The binder covers a patch on a DUF86 domain-containing protein from Dyadobacter, made of two helices and the loop between them. Hydrophobic and aromatic side chains fill the middle of the patch, with charged ones around its rim.

Target sequence: MKNNLGDPERLAHILEAIENIEMFLQNMDFAEFEISKLHLSATERQLEIIGEATASISSDTKLKFPEIEWQPIKRFRNIIAHEYFGVSTQILWGVVRKELPTLKLQIQNAIDHLNR

The starting design is a three-helix minibinder of 68 residues: MSPEARDALEDVLVYARLQYRYSGMSPADVLRALAEGSRRVAEDAGSPEYDEAADYLTRMADEVERRQ

Folding the sequences together gives this model.
Amino acid sequence: MKNNLGDPERLAHILEAIENIEMFLQNMDFAEFEISKLHLSATERQLEIIGEATASISSDTKLKFPEIEWQPIKRFRNIIAHEYFGVSTQILWGVVRKELPTLKLQIQNAIDHLNR
Amino acid sequence: MSPEARDALEDVLVYARLQYRYSGMSPADVLRALAEGSRRVAEDAGSPEYDEAADYLTRMADEVERRQ
């Protein structure tokens, strides 16, 4: 039976995936990222994990943290999965460099709140 | 439009926002490229809701160009 008791672990999985992306791309610029199939594939996989974990978070928890863009995160995972859109390296880079830092802080805050 | 087509459209519109933000393409060009991609999903995956989404994206692109 689904409940929100597992949500801290689900949020921790999101945080871990963000941290993995940060580690993969440490000291890397866009020119290096754009031509590396290894880093592109690894980054895409972590973004998929983030979207999948987001889908598992309970409605109760999502209502407590409305600042987190739960649906766009889940929906972006669907786009990554559809090979016909061809997610560009510029989009992946923009997401990881401009979107994930805010999400990381929001997820950490949610974890801290739920552990109180 | 059908609930399935609206759901498909909402997925594509998330990506449209990111394309517009990060790609430098015009809004109309983004919408047309995504309509083309949506038609490919409909054709190859047998997902007709993406054809309906593509029709809507095409109309949006036409509207954007008309305002230019």

Binder helix 1 lies across target F76, I79, I91 and V95, while helices 2 and 3 meet the loop carrying H82, Y84 and F85. Every residue mentioned with a number of 69 or higher is the target's. All structures and binding effects here are computed, not measured. Each variant is built on, and compared with, the best design so far, called the working design.

## Variant 1: G37F

With G37F, predicted affinity decreases. Binder G37, in helix 2, only grazes target Y84 and F85, and with phenylalanine there the complex cannot be modelled reliably. The likely reason is that the gap beside the target loop is too tight for a ring.

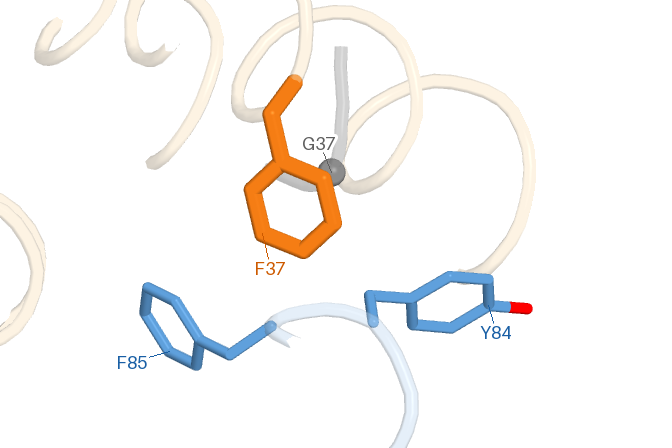
G37F beside target Y84 and F85, with the old side chain gray, the new one orange and target residues blue. Here and below, any dashes link polar atoms that lie close in one sampled model; the description keeps to bonds found in a majority of the models.

## Variant 2: E10Q

E10Q leaves predicted affinity essentially unchanged. Both glutamate and glutamine rest against target R75 from helix 1, though binder Y22 loses touch with I91. The glutamate has no salt bridge to give up, which may be why its charge seems dispensable. The starting design stays.

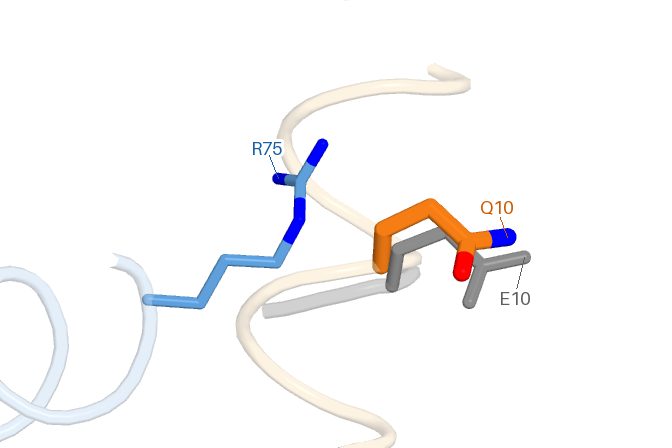
E10Q next to target R75.

## Variant 3: R40K

Predicted affinity holds steady with R40K. Lysine in helix 2 lies against target Y84 as arginine does, suggesting that either long, positive side chain suits the ring. New contacts from binder D11 to I79 and V14 to F76 bring no net gain, and the substitution is not kept.

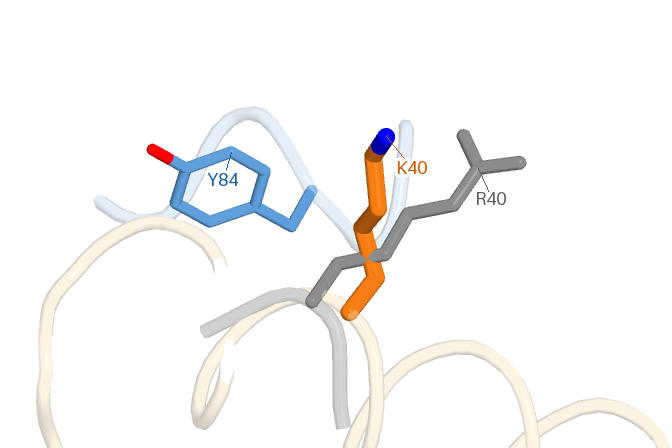
R40K next to target Y84.

## Variant 4: Y15L/L18K/Q19R

Y15L/L18K/Q19R brings a large decrease in predicted affinity, and no dependable binding mode emerges. In the working design, Y15 sits among target F76, I79, F85, V87 and I91 and hydrogen-bonds to the S88 backbone. L18 touches F76, I91 and V95, and Q19 touches I91. Removing the tyrosine and putting a charge into a greasy patch are both plausible causes, but the three helix 1 substitutions cannot be separated.

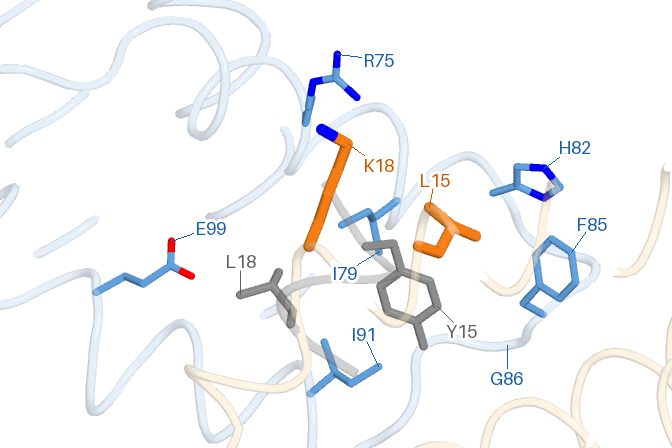
Y15L and L18K with target R75, I79, H82, F85, I91 and E99.

## Variant 5: E43R

E43R increases predicted affinity and joins the working design. Neither residue at this helix 2 position makes lasting contact with the target. Elsewhere, binder D11 gains I79, and Y22 trades its I91 contact for a backbone hydrogen bond with Q90. Target Y84 loses its contact with R40 and its hydrogen bond with D44. These mixed shifts do not clearly explain the gain, so the charge reversal may act indirectly.

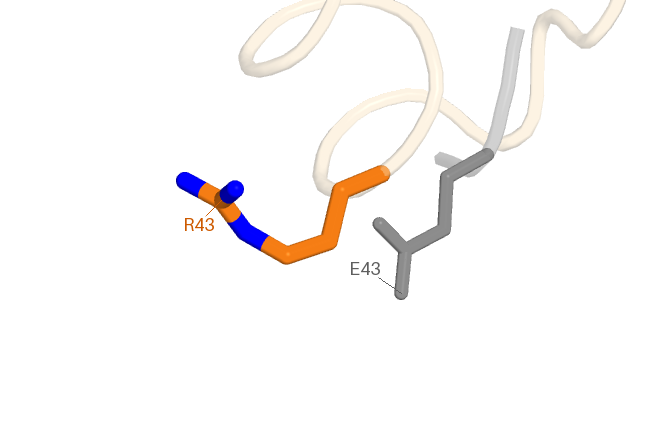
E43R, with no target residue near enough to be drawn.

## Variant 6: Y15M/L18Y/Q19M

Predicted affinity decreases with Y15M/L18Y/Q19M. Of the tyrosine's many contacts, M15 keeps only target I79, and it cannot make the S88 hydrogen bond. Y18 keeps F76 and V95 but exchanges I91 for E99, while M19 still touches I91. The thinner packing at position 15 is the most visible loss, though any of the three could contribute.

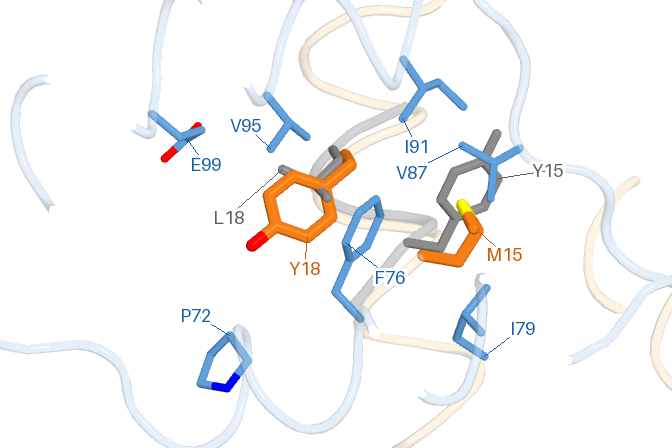
Y15M and L18Y among target P72, F76, I79, V87, I91, V95 and E99.

## Variant 7: Q19K

For Q19K, predicted affinity increases, and the substitution is carried forward. Lysine leans on target I91 just as glutamine does, so the contacts do not explain the gain. Its methylene chain may cover the isoleucine while the charged tip stays in water.

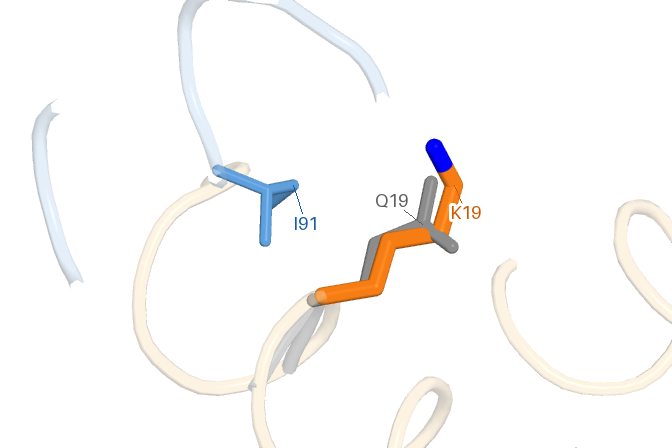
Q19K next to target I91.

## Variant 8: A45H

A45H decreases predicted affinity. In the working design, A45 of helix 2 sits against target Y84. Histidine keeps that contact, but binder Y15 loses its S88 hydrogen bond, Y50 loses H82 and D11 loses I79, while Y22 regains I91. The bulkier side chain may be nudging the binder out of position.

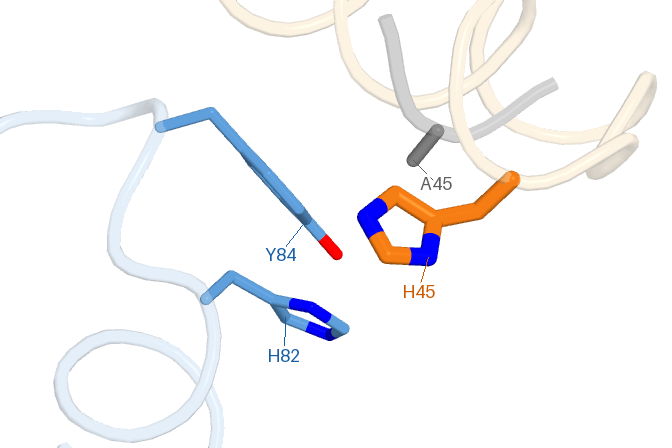
A45H beside target H82 and Y84.

## Variant 9: Y15A/D44L/Y50L

With Y15A/D44L/Y50L, predicted affinity decreases sharply. A15 reaches only target F85, giving up I79, V87, I91 and the S88 hydrogen bond. L44 no longer holds Y84, and L50, in helix 3, no longer holds H82. Helix 1 also appears to shift, with D11 picking up F85 and losing packing against R75 and N78. Contacts go from all three helices at once, so no single substitution can be blamed.

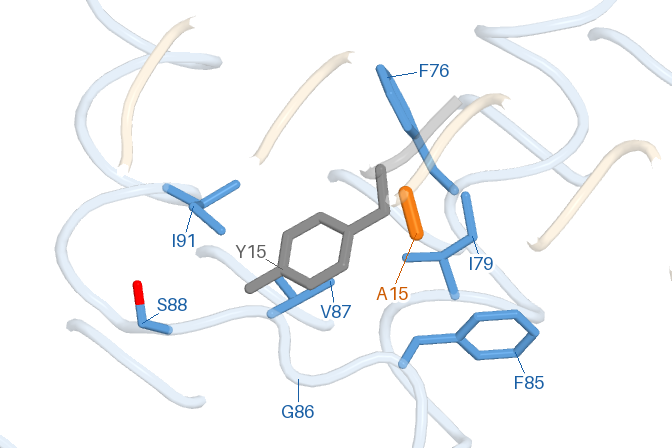
Y15A among target F76, I79, F85, V87, S88 and I91.

## Variant 10: E10G/G37A/R67L

Predicted affinity increases with E10G/G37A/R67L, and all three enter the working design. G10 only skims target R75, A37 brushes F85 as the glycine does, and position 67 in helix 3 has no stable target contact either way. Binder Y50 loses some packing against H82, so the contacts offer no explanation. Alanine favors a helix more than glycine and may fit where phenylalanine seemingly does not, but its share of the gain is unknown.

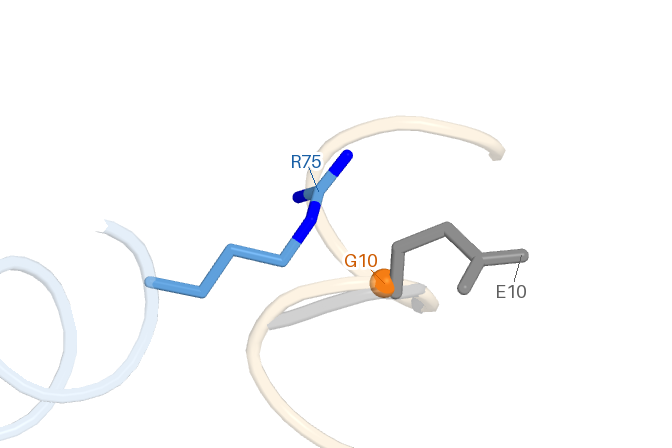
E10G next to target R75.

## Variant 11: A45V

A45V causes a steep decrease in predicted affinity. Valine still touches target Y84 and binder Y22 regains I91, so the contacts reveal little. Together with A45H, the result suggests that this spot has little room. Valine also branches next to the backbone, which helices accommodate poorly.

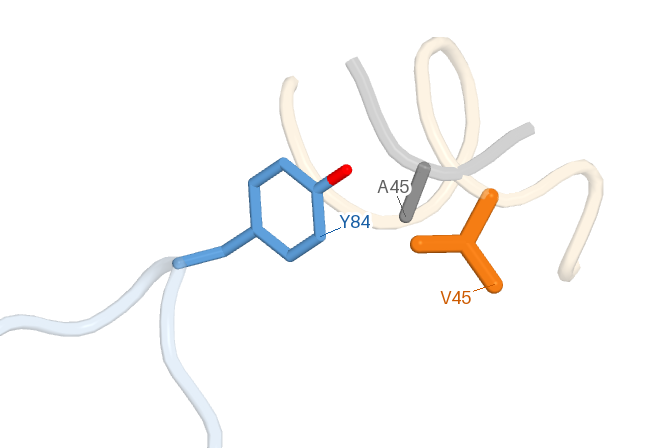
A45V next to target Y84.

## Variant 12: D11E

D11E adds just one methylene, and predicted affinity decreases greatly. From helix 1, the aspartate forms a salt bridge with target R75, hydrogen-bonds to N78 and touches I79. Glutamate still touches R75 and bonds to N78, but loses the salt bridge and I79. Binder D7 also loses its backbone hydrogen bond with R75, V14 loses F76 and L18 loses I91. Since the charge is the same, length is probably what matters.

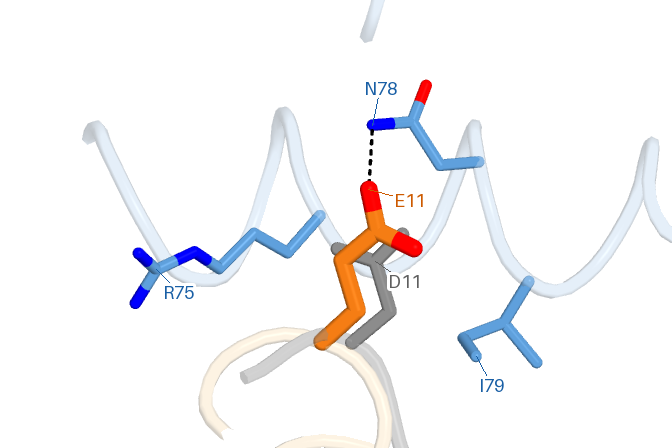
D11E with target R75, N78 and I79.

## Variant 13: Y50I

Predicted affinity decreases markedly with Y50I. In the working design, Y50 reaches from helix 3 to hydrogen-bond with target H82 and lie against F85. Isoleucine is shorter, lacks the hydroxyl and makes neither contact. Binder D11 and V14 lose some packing too, suggesting that this tyrosine helps seat the whole binder.

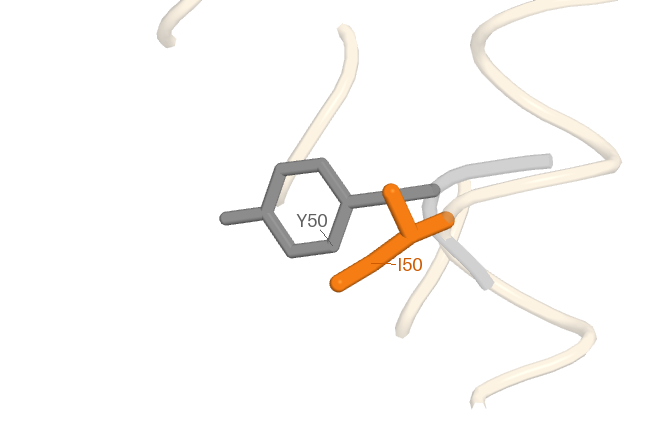
Y50I, with the earlier binder laid onto the new pose and no target residue near enough to be drawn.

## Variant 14: R21A

R21A produces a large decrease in predicted affinity. The helix 1 arginine forms a salt bridge with target E99, whereas alanine has neither the charge nor the reach. No other contact changes, which points to this ion pair as an important anchor at the rim.

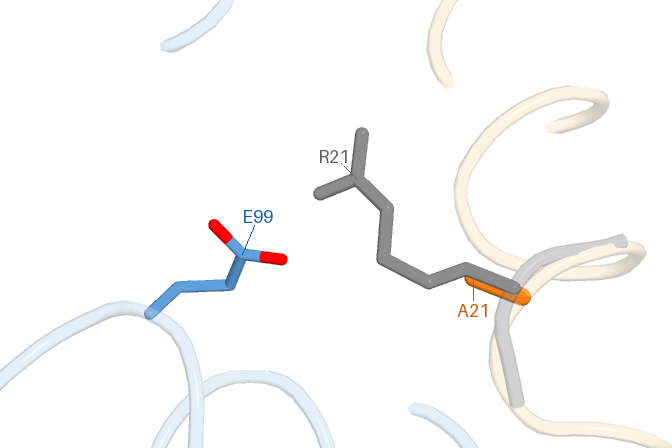
R21A near target E99.

## Variant 15: A45H/E49Q/M60R

With A45H/E49Q/M60R, predicted affinity decreases substantially. H45 now fails to hold target Y84, and positions 49 and 60 in helix 3 have no lasting target contact before or after. A45H is already unfavorable alone in an earlier working design. The other two may add to the loss through the binder's own fold, but neither is tested separately.

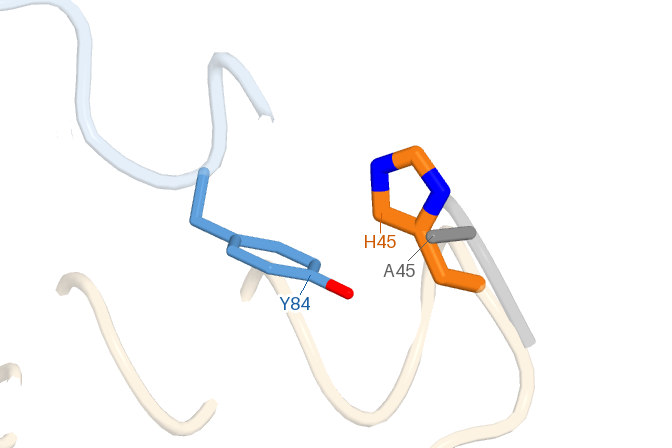
A45H near target Y84.

## Variant 16: D11Q/V12L/R17E

Predicted affinity decreases strongly for D11Q/V12L/R17E, and the model finds no trustworthy placement. Q11 lacks the charge that pairs with target R75, and L12 adds bulk where valine meets F85. E17 puts a negative charge where arginine forms a salt bridge with E69. Any of these helix 1 changes could be responsible.

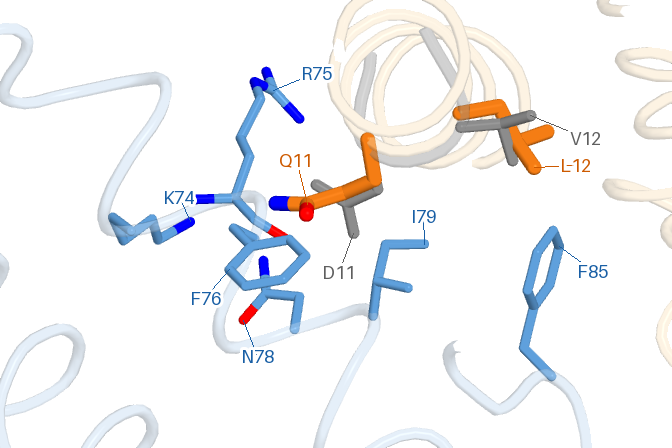
D11Q and V12L, laid onto the earlier design's pose, with target R75, F76, N78, I79 and F85.

## Variant 17: L18Y/K19E/Y22F

L18Y/K19E/Y22F decreases predicted affinity by a wide margin, leaving the binder's position uncertain. Y18 brings a larger ring to target F76, I91 and V95, and E19 reverses the charge beside I91. In the working design, Y22 lies along G94, K98 and E99 and hydrogen-bonds to E99, which phenylalanine cannot do without the hydroxyl. The individual effects remain unresolved.

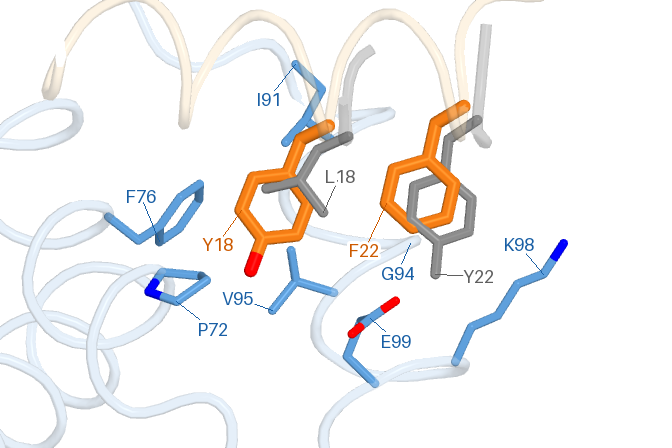
Y22F and L18Y with target F76, I91, G94, V95, K98 and E99.

## What this target wants

The best design comes from variant 10 and carries E10G/Q19K/G37A/E43R/R67L. Its predicted affinity is far higher than the starting design's, and its interface is modelled with confidence.

Final sequence: MSPEARDALGDVLVYARLKYRYSGMSPADVLRALAEASRRVARDAGSPEYDEAADYLTRMADEVERLQ

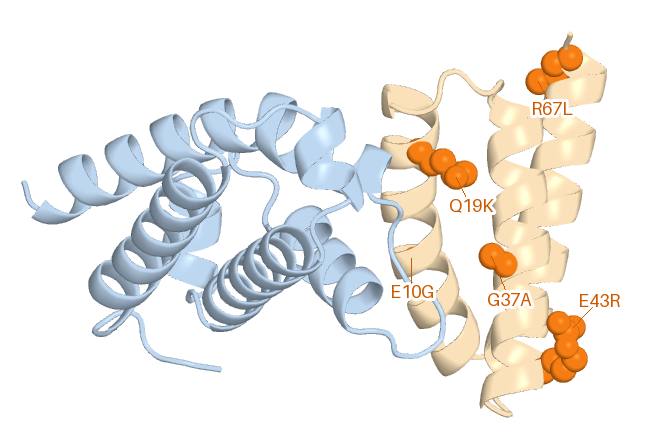
The final complex, with the target pale blue, the binder pale orange and side chains that differ from the start as orange spheres.

The predictions favor keeping three binder anchors, each supported by a single substitution: a short aspartate at 11 for target R75 and N78, an arginine at 21 for E99, and a tyrosine at 50 for H82 and F85. They also favor Y15 and L18 on the hydrophobic center, with R17 facing E69 and Y22 facing E99, though these are only ever changed in combinations.

Against the Y84 and F85 loop, the predictions favor small residues, with alanine at 45 and alanine or glycine at 37. The gains come from the edge of the interface or beyond, including lysine at 19 and arginine at 43, while position 10 tolerates losing its charge and position 40 accepts lysine. The changes to avoid are crowding the loop, lengthening D11, and stripping away the contacts of R21 or Y50.